# A nanobody against a bacterial phosphatase domain

The surface covered by this nanobody was an exposed β-strand edge, flanked by helices and a loop, on a tyrosine-specific protein phosphatase domain-containing protein from the Terrabacteria group. All structures and changes in binding described here were predicted by computation, and none was measured.

Target sequence: MKISWIEPDLLAASGIPLDAKDMHSLYQQGIRVLLSLTEQPLFTQREITPALLTDLDMAYFHVPVPDQHPPTSDQAHAISQIVAQATAKKRPLLIHCHAGVGRTGTILHLYYLERGYTFEEAKAQIRRTRVQCILLSEEQLAFVRGFEK

Starting nanobody: QVQLQESGGGLVAAGGSLRLSCAASGNDFKYYTMGWYRQAPGKERELVASITSGGSTDYADSVKGRFTISRDNAKNTVYLAMASLKPEDTAVYYCAADALTAAARGLLTEGTVLYWGQGTQVTVSS

In silico complex, binder last:
């Protein structure tokens, strides 16, 4: 499956993996940690099971964010910790939602703001790596703007 | 999304036993790693015990051999059986659901807790 490297060999973004073939493709591309932002876990996908993730030695985190909504503050904190730990252990992380656009784009904006980027710098950086990662709703925009200092 | 409610706390004499329960709402309970944390007055919250979706357990050194974590996915419930209680076990005990749903080496952290319970007081008298 196709992924966008946001930070080479550290952080990637995509739409939802569809089946076991996609999971093997992610493994071959170097992904070792998954973060799903979808309302349901990946285990509703064909042939994606806890056993498959164990066989691939792939950590899986699920933080259900309603479509076109921002995370809650608690969810954003948990996501920040997942990203920090995957980065610290040098295990490449994939963040995805359904299309890899709005919810994923929201999280990527927060990622760069937390690292001292302004909103416009974060937007520009994301455009260079995955142009479709945008803020799809006013609630997502307001959340990201409220995060900016 | 997931709400967690602890019960079973109370006052117990040293050497006694208690069993904590945590009822969870939501159909995704079976996929989460569940944990019990505790916070004594003036101390930081610490992990006491955890149990993965697959049933693998981990314990703080201070409770190994005395506490047992278990889960019943059909009832959306996690338990902490506490035996040989000591005054230093006195704390508020919190149920927690971790965003981690499939285990991998070297990535378990307390900072990834997604949902916290309200807490239940355990007091162990000397």
């Amino acid at each position: 499956m196709k992924i966008s490297w946001i930070e080479p060999d550290l952080l990637a973004a995509s739409g939802i993996p569809l089946d076991a073939k996609d999971m093997h493709s992610l493994y071959q591309q170097g992904i070792r940690v998954l973060l799903s932002l979808t309302e349901q876990p990946l285990f509703t996908q064909r042939e994606i099971t806890p056993a498959l993730l164990t066989d691939l030695d792939m950590a899986y985190f699920h933080v259900p964010v309603p479509d076109q909504h921002p995370p809650t503050s608690d969810q954003a904190h948990a996501i920040s910790q997942i990203v920090a730990q995957a980065t610290a252990k040098k295990r490449p992380l994939l963040i995805h939602c359904h299309a890899g656009v709005g919810r994923t784009g929201t999280i990527l904006h927060l990622y760069y703001l937390e690292r001292g980027y302004t909103f416009e710098e974060a937007k520009a950086q994301i455009r260079r790596t995955r142009v479709q990662c945008i803020l799809l709703s006013e609630e997502q925009l307001a959340f990201v703007r409220g995060f900016e200092k | 999304q997931v709400q967690l409610q602890e019960s079973g706390g109370g006052l117990v004499a040293a050497g006694g036993s208690l069993r904590l329960s945590c009822a969870a709402s939501g159909n995704d309970f079976k996929y989460y790693t569940m944990g019990w944390y505790r916070q004594a007055p003036g101390k930081e919250r610490e992990l006491v015990a955890s149990i993965t979706s697959g049933g693998s357990t981990d314990y703080a050194d201070s409770v190994k051999g005395r506490f047992t974590i278990s889960r019943d996915n059909a009832k959306n419930t996690v338990y902490l059986a506490m035996a040989s209680l000591k005054p230093e076990d006195t704390a508020v005990y919190y149920c927690a659901a971790d965003a981690l749903t499939a285990a991998a080496r070297g990535l378990l952290t307390e900072g990834t807790v997604l949902y916290w319970g309200q807490g239940t007081q355990v007091t162990v008298s000397s």

Numbering runs sequentially along each chain, not by an antibody scheme. At the start, the binder's CDR3 loop lay along the strand, with Ala99, Thr101 and Ala102 making backbone hydrogen bonds to target His62 and Tyr60. Binder Leu100 rested on target Phe61, and Tyr31 in CDR1 met target Pro41 and Phe43. Each step made replacements in the running best and was compared with it.

## The strand edge and the neighbouring helix

Step 1 changed binder threonine 101 to valine and leucine 107 to tryptophan. Predicted affinity was higher, and this became the running best. Val101 gave up threonine's side-chain hydrogen bond to target Tyr60 but kept the backbone bond and added packing against Phe43. Leu107 had only grazed the target, whereas Trp107 spread across Val33, Ala59, Phe61, Gln85, Ala86, Lys89 and Arg91, its backbone bonding to Gln85. Both replacements plausibly buried more nonpolar surface, though their shares could not be separated.

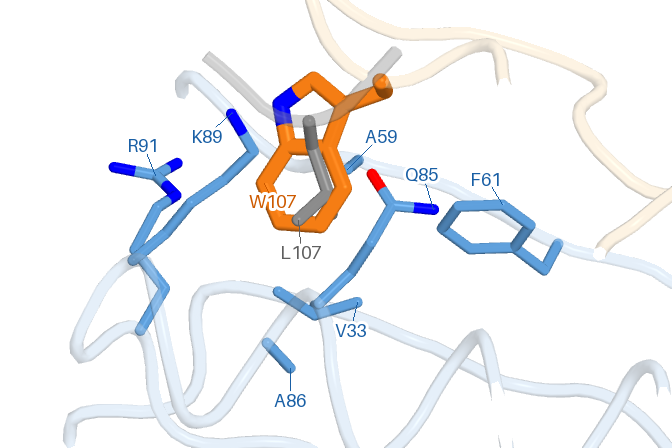
Leucine 107 to tryptophan near target Val33, Phe61, Gln85 and Lys89, with the old side chain gray, the new one orange and target residues blue. The close-ups each come from a single predicted structure, whose polar contacts are dashed; the text counts only contacts that most of the models share.

Step 2, alanine 99 to tryptophan with alanine 102 to valine, gave much lower predicted affinity. Both positions kept their backbone bonds and gained packing, Trp99 on target His62, Val63 and Pro64, and Val102 on Pro50, Leu53 and Tyr60. Yet the binder shifted, and its Tyr31 left target Phe43. Added bulk along the paired strand may have unseated it.

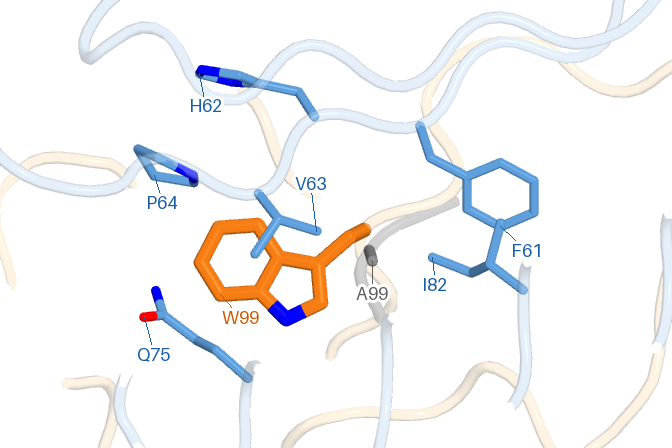
Alanine 99 to tryptophan beside target His62, Val63 and Pro64.

In step 3, tryptophan 107 to glycine and threonine 112 to phenylalanine left predicted affinity far lower. Gly107 held none of the tryptophan's contacts, while Phe112 exchanged target Gln81 for Phe61 and Gln85. The binder moved, losing backbone bonds from Ala102 to target Tyr60 and from Gly106 to target Lys89. The new ring apparently could not make up for the missing one.

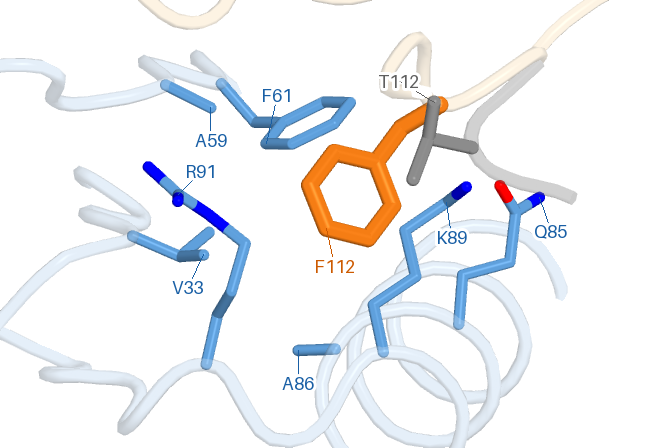
Threonine 112 to phenylalanine, with the old binder laid onto the new pose and target Phe61, Gln85 and Lys89 among the residues drawn.

Step 4 combined aspartate 28 to alanine with leucine 100 to phenylalanine, and predicted affinity fell. Position 28 lost its faint contact with target Glu39 and Gln40. Phe100 met target Phe61 as leucine had, while binder Ala103 came away from target Ala59. The ring found no additional partner, although either replacement could have caused the decline.

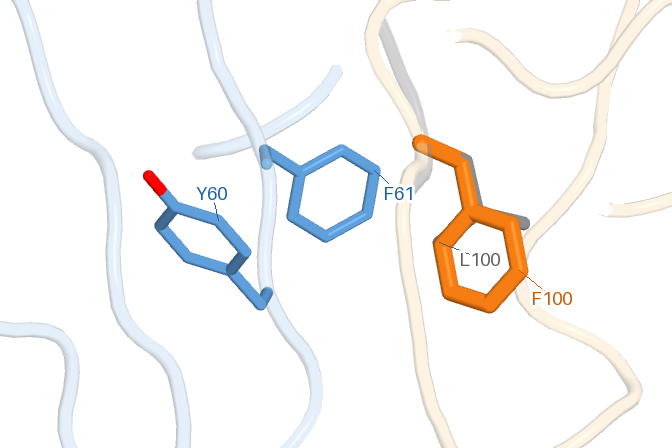
Leucine 100 to phenylalanine beside target Tyr60 and Phe61.

## The margins of the interface

With step 5, leucine 114 to isoleucine, predicted affinity was essentially unchanged. Isoleucine kept the contact with target Val63 and added Gln75. Elsewhere, binder Tyr32 gained a hydrogen bond to target His62, but the backbone bonds to target Gln85 and Lys89 disappeared. Gains and losses seemed to cancel, and the running best remained that of step 1.

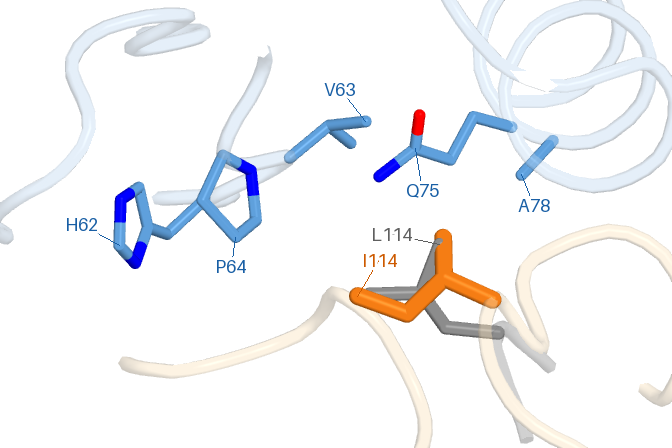
Leucine 114 to isoleucine near target Val63 and Gln75.

Step 6 replaced tyrosine 32 with methionine and alanine 103 with glutamine. Predicted affinity rose, and both were carried forward. Tyr32 had brushed target His62 and Pro64, whereas Met32 made no lasting contact. Gln103 touched target Ala59 more lightly than alanine had. These contacts did not explain the gain.

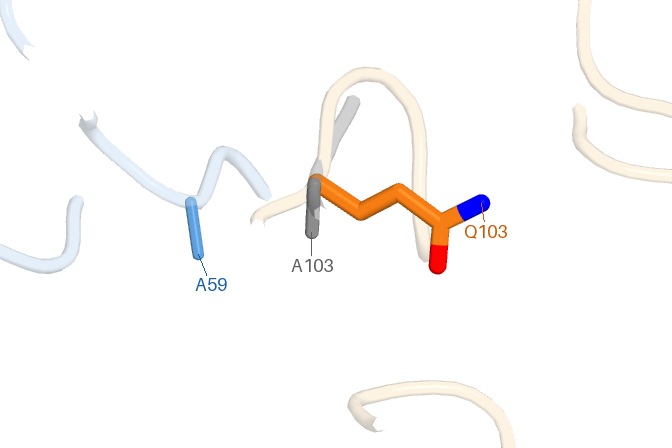
Alanine 103 to glutamine beside target Ala59.

Glycine 106 to arginine, in step 7, lowered predicted affinity. The backbone bond to target Lys89 survived and no contact was added. A positive charge near that lysine may have been unfavorable, or the loop may have needed glycine's conformational freedom.

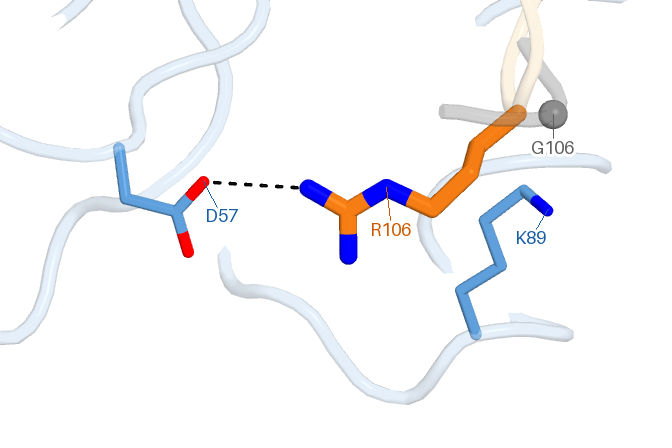
Glycine 106 to arginine near target Asp57 and Lys89.

## Around target Phe61 and Gln81

Step 8 changed leucine 100 to tryptophan, and predicted affinity dropped sharply. The larger ring still met only target Phe61. Binder Gln103 and Ala104 gained contacts, but Tyr31 lost target Phe43, Thr112 lost target Gln81, and Trp107 lost its bond to target Gln85. Accommodating the ring probably disturbed the surrounding interface.

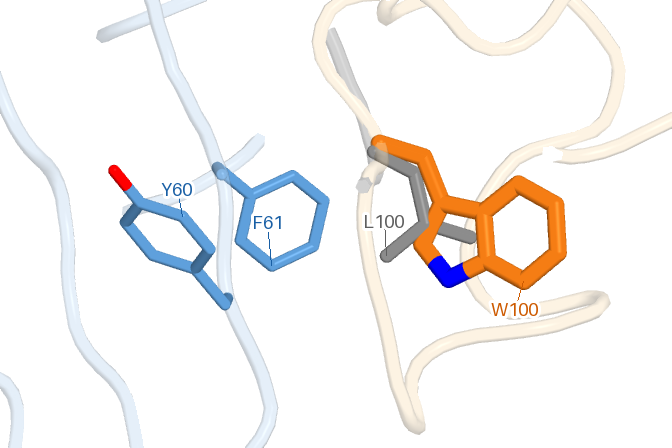
Leucine 100 to tryptophan beside target Tyr60 and Phe61.

Predicted affinity was also far lower in step 9, which paired leucine 100 to valine with glycine 111 to valine. Val100 stayed on target Phe61. Gly111 had skimmed target His77, Ala78 and Gln81; Val111 pressed on Gln81, and binder Thr112 lost that contact. A shorter side chain at 100, crowding at 111, or both could have been responsible.

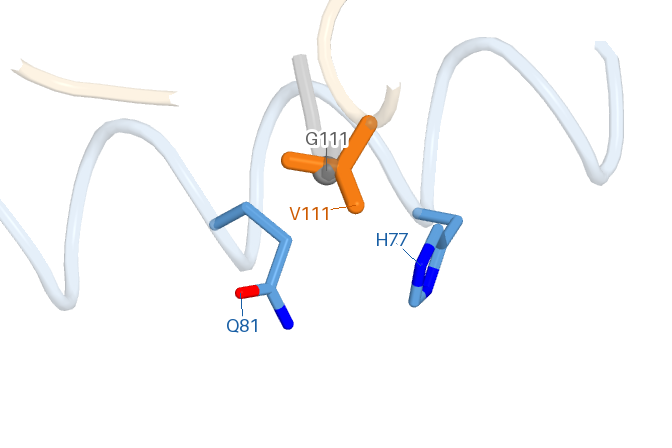
Glycine 111 to valine near target His77 and Gln81.

Step 10 made a single replacement, glycine 111 to serine, and predicted affinity declined. Like valine, serine took up target Gln81 while binder Thr112 lost it. This suggested that even a small side chain here kept its neighbour from settling against the helix.

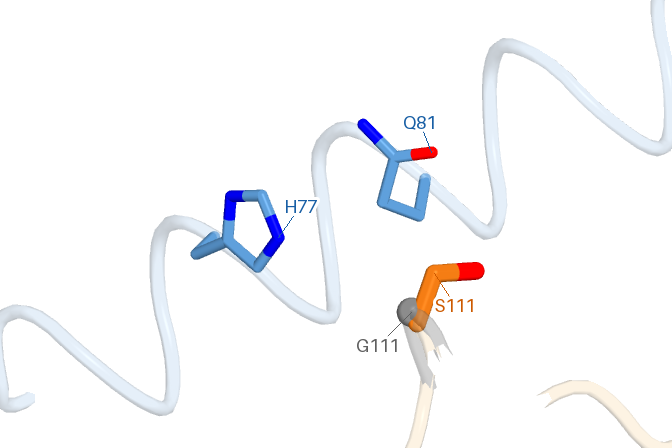
Glycine 111 to serine near target His77 and Gln81.

In step 11, leucine 100 to tyrosine gave lower predicted affinity. Packing on target Phe61 persisted, but binder Gly106 lost its bond to target Lys89. Again, an aromatic ring seemed to unsettle the loop without finding a new partner.

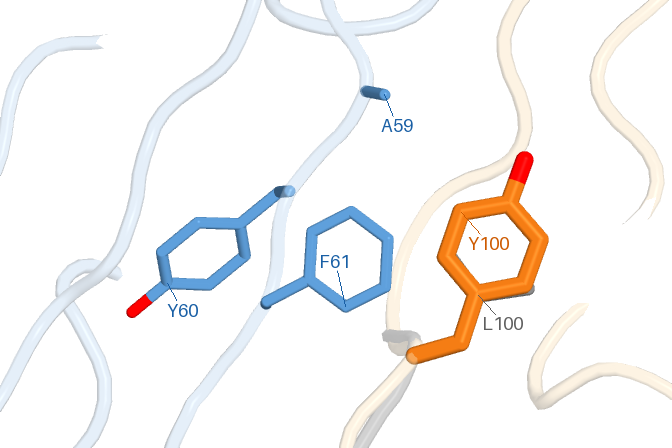
Leucine 100 to tyrosine beside target Ala59, Tyr60 and Phe61.

Step 12 brought aspartate 28 to serine and leucine 100 to asparagine, with a large fall in predicted affinity. Ser28 lost aspartate's glancing contacts with target Glu39, Gln40 and Pro64. Asn100 still lay on target Phe61, where a polar amide was probably a poor substitute for leucine, though its effect was not isolated.

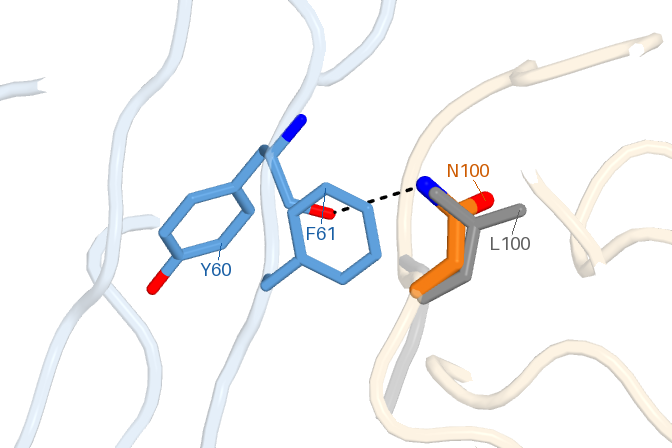
Leucine 100 to asparagine beside target Tyr60 and Phe61.

## CDR1 and the CDR3 stretch facing target Gln85

Step 13 changed tyrosine 31 to isoleucine and leucine 108 to aspartate. The result had higher predicted affinity and succeeded the step 6 design as the running best. Ile31 kept tyrosine's nonpolar contacts with target Pro41 and Phe43. Leu108 had made no stable contact, but the backbone of Asp108 bonded to target Gln85, while binder Trp107 gave up that bond and its packing on target Arg91. The loop may have sat more comfortably, but neither replacement could be credited alone.

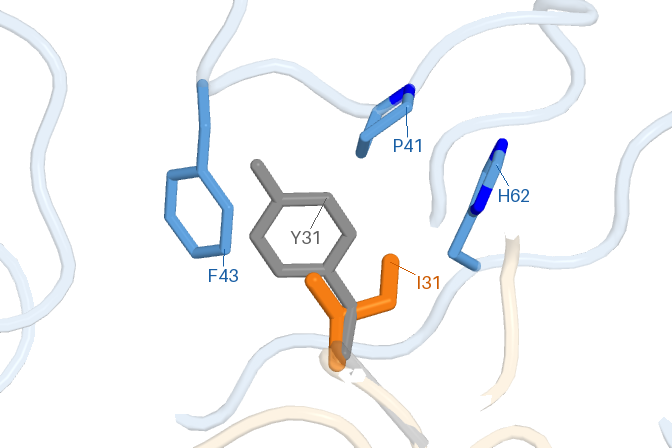
Tyrosine 31 to isoleucine near target Pro41, Phe43 and His62.

Threonine 109 to leucine, in step 14, raised predicted affinity again and was kept. Neither residue touched the target consistently, so the contacts offered no explanation. An effect on the loop's own shape was possible.

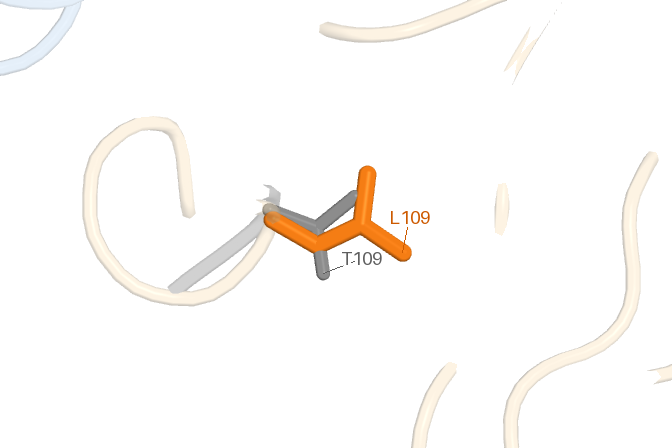
Threonine 109 to leucine, with no target residue close enough to be drawn.

Step 15 changed tryptophan 107 to serine, and predicted affinity was much lower. The broad packing between strand and helix gave way to a faint touch on target Arg91. Binder Gly106 and Asp108 lost their backbone bonds, and new contacts from Asp28, Asp108 and Leu109 did not compensate. This lone replacement supported the inference that tryptophan anchored the loop.

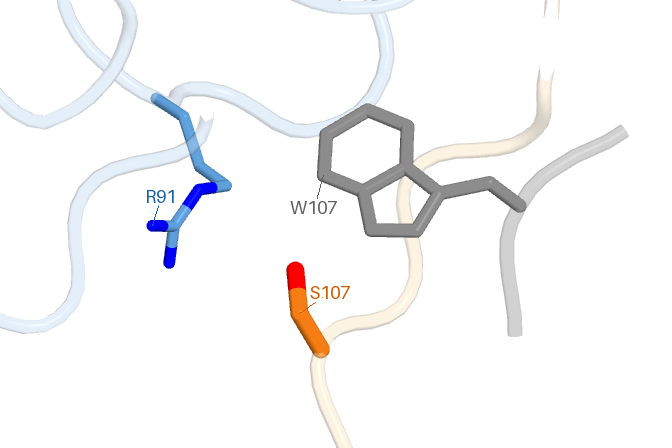
Tryptophan 107 to serine near target Arg91, with the old binder laid onto the new pose.

## The interface as a whole

The best design came from step 14, with far higher predicted affinity than the start and a confidently modelled interface. It carried Ile31, Met32, Val101, Gln103, Trp107, Asp108 and Leu109. In this model, binder Gln103 also hydrogen-bonded to target Thr54 and packed against Met58 and Ala59.

Final nanobody: QVQLQESGGGLVAAGGSLRLSCAASGNDFKIMTMGWYRQAPGKERELVASITSGGSTDYADSVKGRFTISRDNAKNTVYLAMASLKPEDTAVYYCAADALVAQARGWDLEGTVLYWGQGTQVTVSS

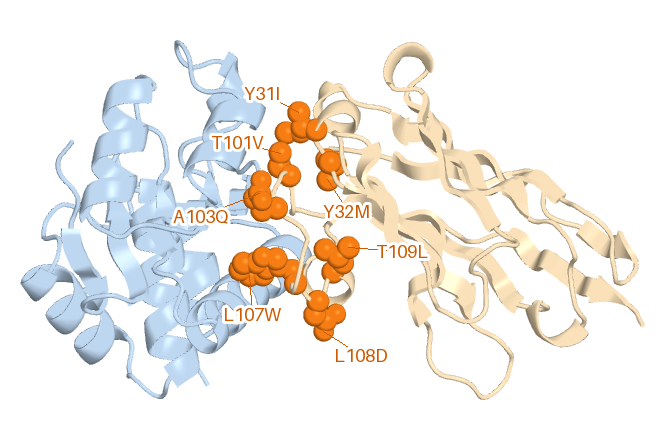
The final complex, with the target pale blue, the binder pale orange and side chains that differ from the start as orange spheres.

The predictions favored a CDR3 paired through its backbone with target Tyr60 and His62, with small residues at binder positions 99 and 102 and valine at 101. They favored tryptophan at 107 to fill the patch around target Val33, Phe61 and Ala86, flanked by backbone bonds from Gly106 and Asp108. Leucine suited position 100, isoleucine at 31 covered target Pro41 and Phe43, and either leucine or isoleucine served at 114. Glycine at 111 left binder Thr112 free to meet target Gln81.

The predictions disfavored shrinking position 107, putting aromatic rings at 100, enlarging 99 and 102 together, adding a side chain at 111, and placing arginine at 106. Extra contacts counted for little when they came at the expense of the loop's existing fit.